# Mutations in a minibinder against an Actinomycetota translational machinery protein

The target was a translational machinery protein from Actinomycetota.

Target sequence: MNITGNLVVAAVTHSDTRIWATDAQRGEKPEVVARPNAEHVHHHVRESEVNHGHESNRFEGPYLEGIAAVLEPAGQILLVGHGKGKSNSMLRLIQHLERHHPKTAAKIVAALDVNVPALTEPQILAAAREWYDDHKNG

Starting binder sequence: SPPSNLIQFAIELFKERRKAGDSPEERRRLRRRFMRMLRRFERNGAGKDPEDAEAGEEVIEDMFQ

Modelled complex:
């Protein structure tokens, strides 16, 4: 899989992001960026009230930075994912990239509203290739 | 084609913000333009979802404040 200078597809969810170059072969493994989990956090961290959101926010930065590192050498970026409002992980990623990695953010060509958990990897890649074929002449 | 979802709206906003200079007049004009686009987006589809409409307003507020 060759990310450098190529169109890549990032399937973004809350817990992980899988990244392929659009020329990935069947069965070729994506680059995977996983959100850090709470298993390494002290058990005395309170889960109720205000602190509940602090734990989620603590892991979001490292997660988004991990995605940015994988995407940095790409030529163009197509995002796929779904969600609503402020909790939409694609929105979080785009805002992060615009603020901290503007050159990478400029490579985002589109974002597709796709229910990633319901699709197989071949289905995700097919949707991305279809989008590219529809827009490569424009 | 106008944006059909919140994420496409955000992409367009950030694209236009990167083109704009830092003058207060340009920032104010761009903010007004995108608030009008957001109101149109709210009338015409996916933007009717209250969570997406609220997020769109907050994206604009965060970008310009």
């Amino acid at each position: 899989m060759n990310i450098t200078g190529n169109l890549v597809v990032a399937a973004v969810t809350h817990s992980d992001t899988r990244i392929w170059a659009t020329d990935a072969q069947r069965g070729e493994k994506p680059e995977v960026v996983a959100r850090p989990n709470a298993e390494h956090v002290h058990h005395h961290v309170r889960e109720s009230e205000v602190n509940h959101g602090h734990e989620s926010n603590r892991f979001e930065g490292p997660y988004l930075e991990g995605i940015a590192a994988v995407l940095e050498p790409a030529g163009q970026i197509l995002l796929v994912g779904h969600g609503k409002g402020k909790s939409n992980s694609m929105l979080r990623l785009i805002q992060h990239l615009e603020r901290h990695h503007p050159k990478t953010a400029a490579k985002i060509v589109a974002a597709l509203d796709v229910n990633v958990p319901a699709l197989t990897e071949p289905q995700i890649l097919a949707a991305a290739r279809e989008w590219y074929d529809d827009h490569k002449n424009g | 084609s106008p944006p059909s979802n919140l994420i496409q709206f955000a992409i367009e906003l950030f694209k236009e913000r990167r083109k704009a200079g830092d003058s207060p007049e340009e920032r104010r004009r761009l903010r007004r333009r995108f608030m009008r686009m957001l109101r149109r987006f709210e009338r015409n589809g996916a933007g009717k979802d209250p969570e997406d409409a609220e997020a769109g307003e907050e994206v604009i507020e965060d970008m310009f404040q």

All structures and binding effects described here were predicted by computation rather than measured.

## D52→T/A55→G

In binder helix 3, D52 hydrogen-bonded to the backbone of target G85, and A55 rested against target G85 and K86. In the predictions, D52→T/A55→G appeared to compromise binding relative to the starting design, which remained the reference. The mutant could not be placed reliably on the target. A lost hydrogen bond or a helix loosened by glycine could have been responsible, but the mutations were not separated.

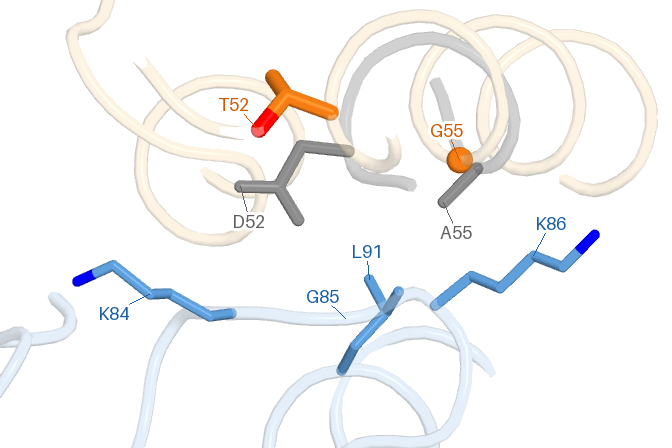
Binder D52→T/A55→G, with old side chains in gray, new ones in orange, and target K84, G85, K86 and L91 in blue. Dashes in these pictures mark polar contacts in a single prediction; the text goes by what most predictions agree on, which may be fewer bonds.

## D52→W

This mutant changed only binder D52, the hydrogen-bond partner of target G85. After D52→W, the binder showed a predicted loss in affinity relative to the reference. No dependable binding geometry emerged. Both mutants lacking D52 fared worse, suggesting that a short carboxylate suited this target loop.

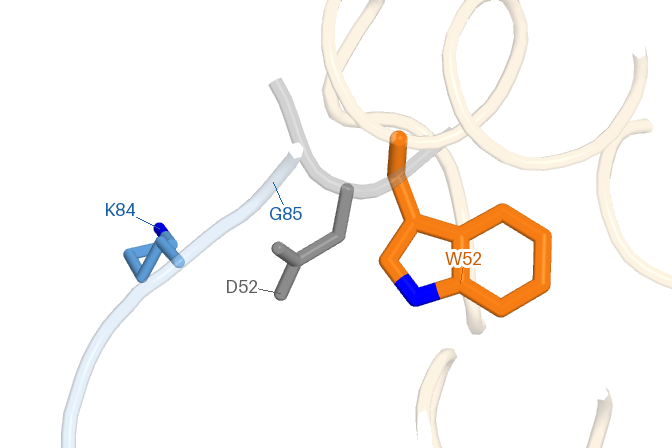
Binder D52→W beside target K84 and G85.

## L6→T

L6, in binder helix 1, lay against target G85 and L91. Introduced into this binder, L6→T was predicted to be a neutral change and was not retained. Threonine made no persistent target contact, so the leucine contacts seemed dispensable in this background.

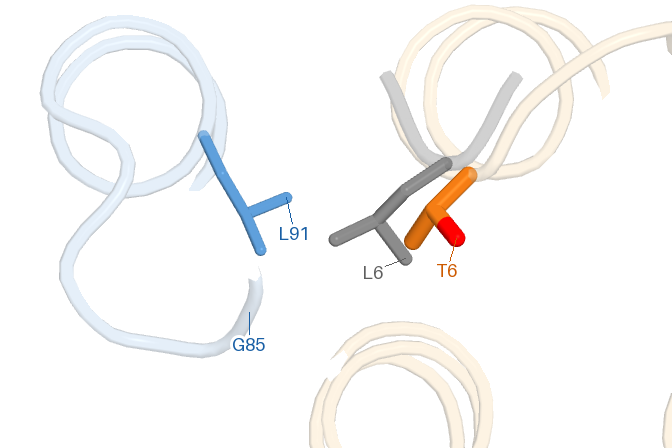
Binder L6→T with target G85 and L91.

## R18→L

R18, in binder helix 1, formed a salt bridge with target E98 and touched target A106. When introduced, R18→L severely impaired predicted binding, and the reference was kept. The mutant's placement was uncertain, but leucine cannot pair with a carboxylate, making loss of the salt bridge a likely cause.

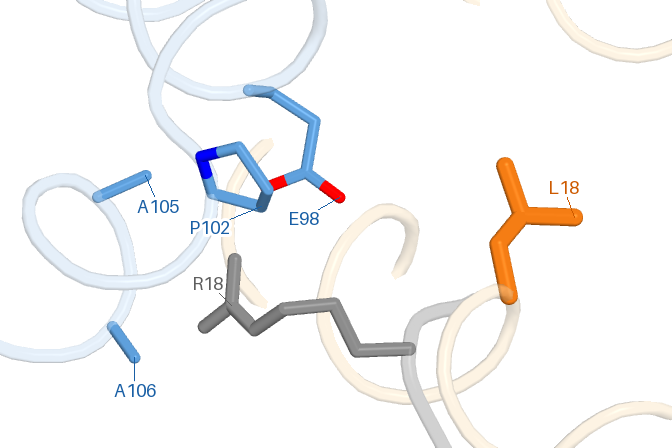
Binder R18→L, laid onto the reference pose, with target E98, P102, A105 and A106.

## L6→H/I7→P

Binder L6 contacted target G85 and L91, while its neighbour I7 met target N88, M90, L91 and A111. The L6→H/I7→P mutations greatly boosted predicted affinity, and this mutant became the reference.

H6 only grazed L91, whereas P7 retained N88, M90 and L91. Elsewhere, binder N5 gained a hydrogen bond to the target A111 backbone, binder Q8 reached target A110, and binder D62 formed a salt bridge with target R99. The bridge between binder D49 and target K84 was lost. Proline is often tolerated in a helix's first turn, and its compact ring may have let neighbouring residues settle closer, although this mutant alone could not apportion the credit.

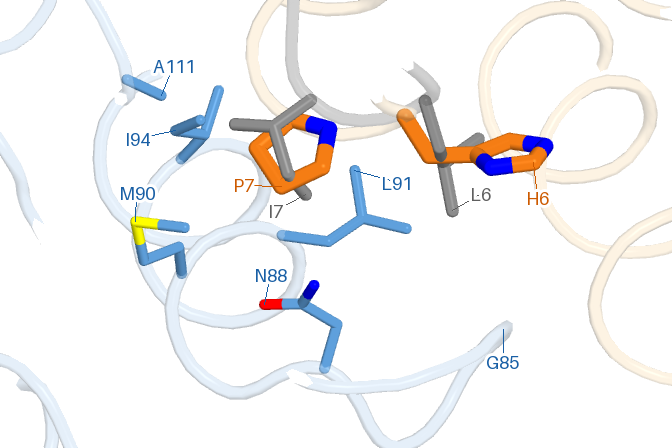
Binder L6→H/I7→P with target G85, N88, M90, L91, I94 and A111.

## D49→G/E51→N

Binder loop residue D49 brushed target K84, and E51, in helix 3, had marginal contact with target K84 through S87. D49→G/E51→N appeared inconsequential for modelled binding and was not carried forward. G49 had no lasting contact, and N51 only skimmed target G85 and K86. Both positions were probably peripheral in this reference.

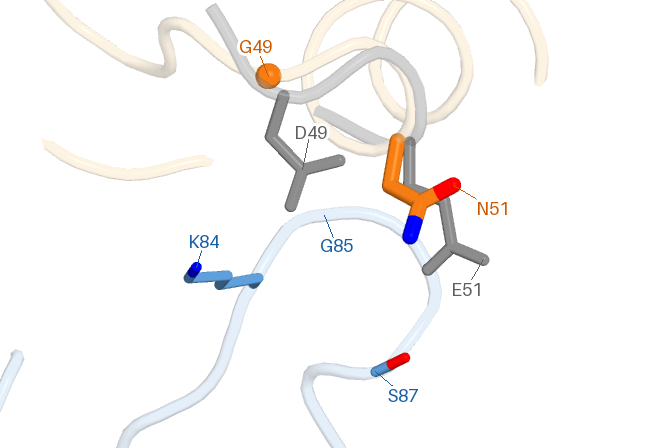
Binder D49→G/E51→N near target K84, G85 and S87.

## R18→Y

Binder R18 still paired with target E98 and lay against target A106. According to the computation, R18→Y appeared to compromise binding severely, leaving the reference in place. No reliable arrangement of the complex was obtained. Neither leucine nor tyrosine could replace arginine, which pointed to a need for its positive charge and reach.

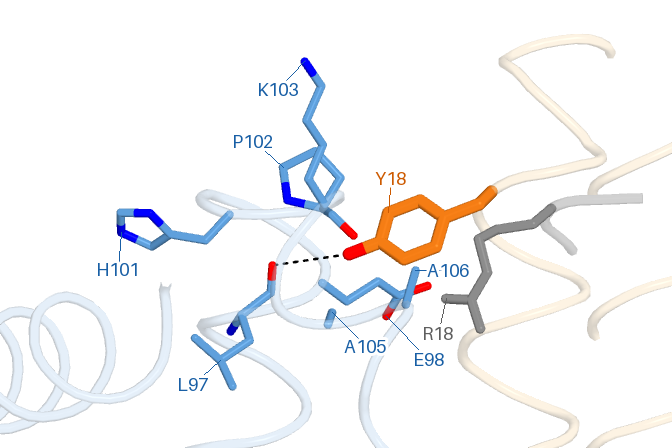
Binder R18→Y with target residues including L97, E98, H101 and A106.

## F14→L/V59→A

Binder F14 covered target I94 and E98, and binder V59 touched target L91. After F14→L/V59→A, computed affinity fell below that of the reference. L14 kept E98 but lost I94, while A59 still reached L91.

Binder R17 gained a salt bridge with target E98, and binder D52 and M63 met target K84 and I94, respectively. Binder I11 lost target A111, and salt bridges from binder E54 and E58 to target K86 and R92 disappeared. The smaller side chains plausibly buried less hydrophobic surface, though neither was tested alone.

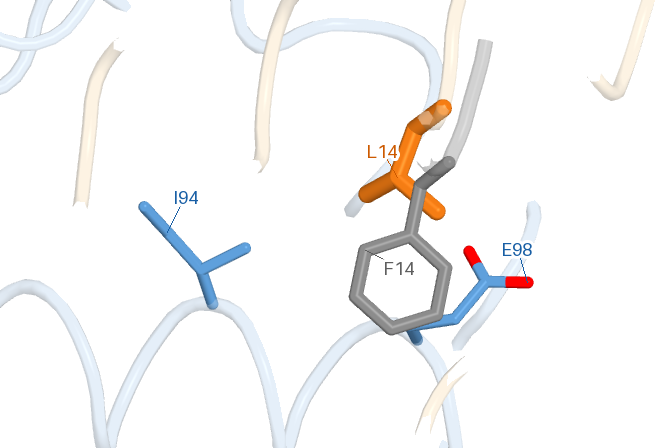
Binder F14→L against target I94 and E98.

## H6→L

Binder H6 made only glancing contact with target L91. Introduced into this binder, H6→L was a large predicted improvement and gave the new reference. The restored leucine lay against target G85 and L91. Binder D49 regained its salt bridge with target K84, while those from binder E54 and E58 to target K86 and R92 were lost.

Leucine probably matched this nonpolar patch better than histidine, implying that the earlier gain came from P7. Because threonine had been tolerated beside I7, the preference for leucine may have depended on the adjacent proline.

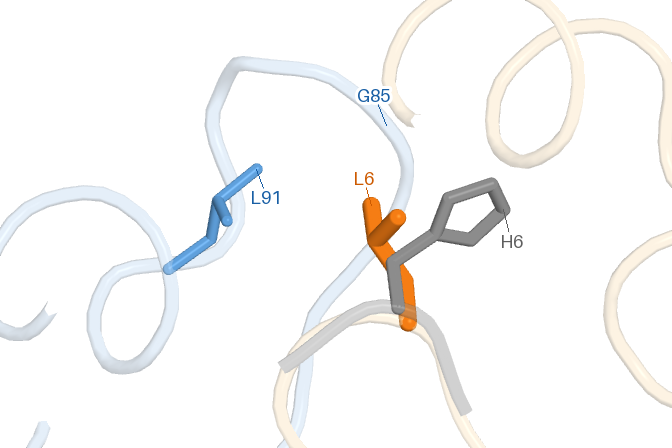
Binder H6→L with target G85 and L91.

## A55→H

Binder A55 sat against target G85 and K86. When introduced, A55→H impaired modelled binding and was set aside. Histidine touched the same two residues, so the contacts did not explain the loss, although its ring may have been too bulky so near the loop.

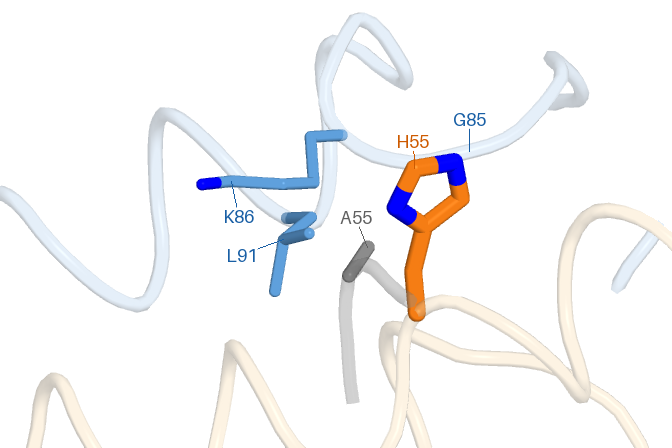
Binder A55→H beside target G85, K86 and L91.

## N5→Y/I11→V

Binder loop residue N5 hydrogen-bonded to the target A111 backbone, and I11, in helix 1, nestled among target I94, I108, A110 and A111. The N5→Y/I11→V mutations sharply compromised predicted affinity and were not kept. Y5 made no stable contact, and V11 retained only I94 and I108. Binder P3 and S4 gained contacts with target D113, apparently without compensating. Both mutated positions lost their hold on A111, so either could have contributed.

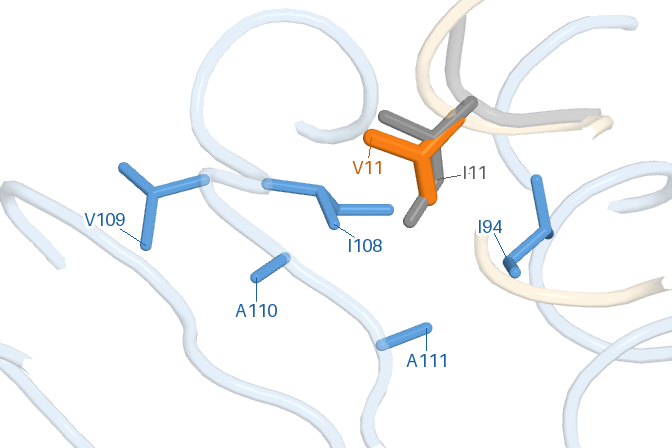
Binder I11→V with target I94 and I108 through A111.

## I11→L

Here binder I11, which contacted target I94, I108, A110 and A111, was changed alone. I11→L appeared inconsequential for predicted binding, and the reference kept isoleucine. Leucine preserved all four contacts, although binder Q8 no longer lay against target A110. An aliphatic side chain of equal size seemed sufficient, whatever its branching.

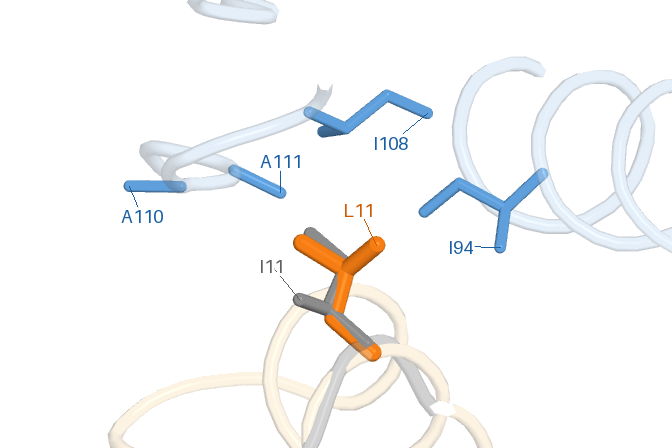
Binder I11→L among target I94, I108, A110 and A111.

## I11→F

Binder I11 bridged target helix residue I94 and the target segment containing I108, A110 and A111. In the model, I11→F appeared to weaken binding, and it was not adopted. Phenylalanine touched target I108, V109 and A110 but lost I94 and A111. The rigid ring was probably too large to occupy the same hollow.

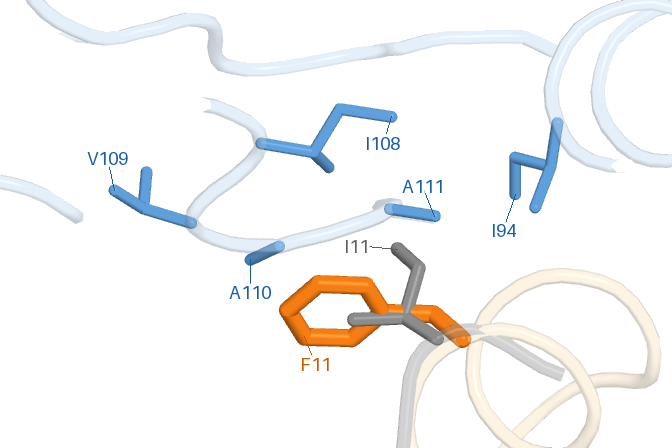
Binder I11→F with target I94 and I108 through A111.

## I11→Q

This mutation put an amide where binder I11 met target I94, I108, A110 and A111. After I11→Q, the binder showed a large predicted loss in affinity relative to the reference. Glutamine kept only I108, adding a hydrogen bond to its backbone. Binder F14 gained target Q95, and binder Q8 lost target A110. One hydrogen bond presumably could not repay the lost packing and the cost of taking an amide out of water.

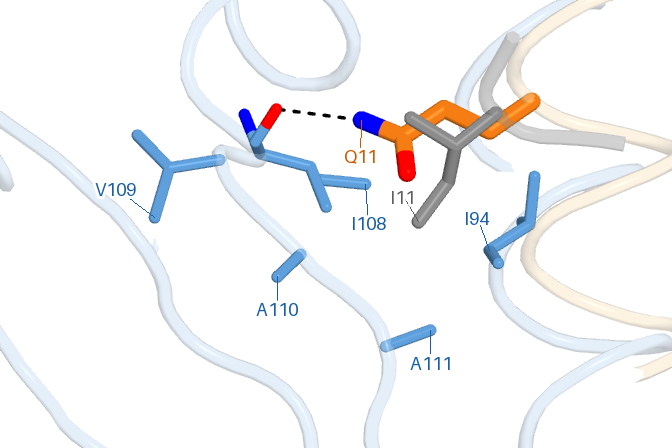
Binder I11→Q near target I94 and I108 through A111.

## E51→A

Binder E51 lightly brushed target K84 and G85. Introduced into this binder, E51→A was computed to be a neutral change, and the reference stood. Alanine just reached G85. As with the earlier mutant carrying asparagine here, the result suggested that this side chain contributed little.

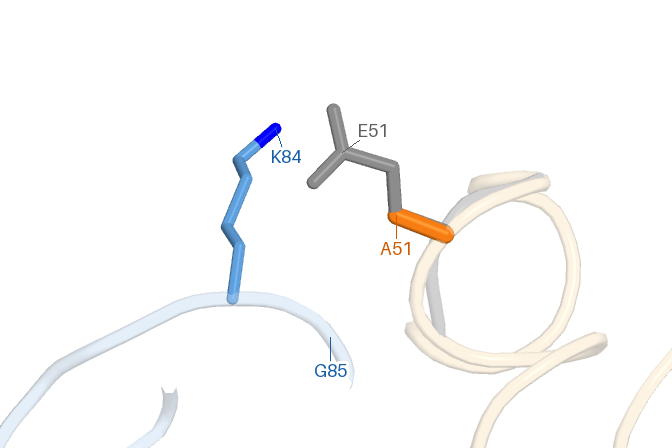
Binder E51→A near target K84 and G85.

## A10→E/D62→M

A10, in binder helix 1, scarcely contacted target L91 and I94, while D62, in helix 3, formed a salt bridge with target R99. When introduced, A10→E/D62→M strongly impaired predicted binding and was not retained. E10 pressed against target L91, I94, Q95 and E98, bringing two negative charges together, and M62 had no consistent target contact. Repulsion, charge burial and the lost salt bridge were all plausible causes, but could not be disentangled.

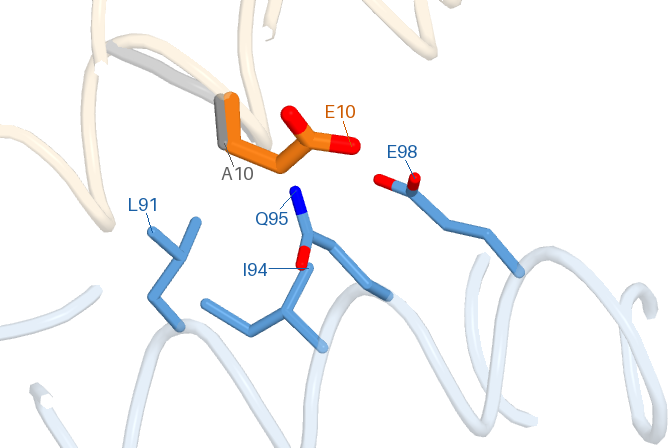
Binder A10→E with target L91, I94, Q95 and E98.

## I7→P and the preferences of the target

The best design overall was the reference obtained with H6→L. It differed from the start only by I7→P, which therefore accounted for its much stronger predicted binding, and its interface was modelled with confidence.

Final binder sequence: SPPSNLPQFAIELFKERRKAGDSPEERRRLRRRFMRMLRRFERNGAGKDPEDAEAGEEVIEDMFQ

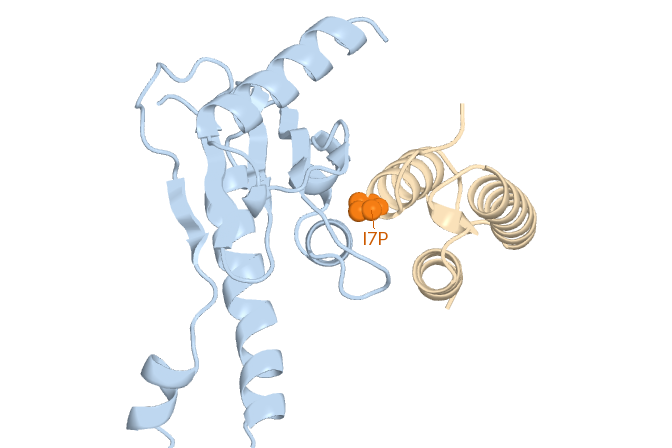
The final complex, with the target in pale blue, the binder in pale orange and the I7→P side chain as orange spheres.

The predictions favored a largely nonpolar face on binder helix 1, with proline at position 7 against target N88 and M90, and leucine at 6 against target G85 and L91. Position 11 did best with isoleucine or leucine, spanning target I94, I108, A110 and A111, and position 18 with arginine paired to target E98. On helix 3, aspartate at 52 and alanine at 55 suited the target loop around G85.

Support for other binder residues came only from double mutants: N5 at the target A111 backbone, a small A10, F14 on target I94, V59 on target L91, and D62 opposite target R99. Binder positions 49 and 51 tolerated the changes tried. The predictions disfavored uncharged replacements at 18, polar or aromatic residues at 11, histidine at 6, bulky side chains at 52 or 55 and, less certainly, an acidic residue at 10 beside target E98.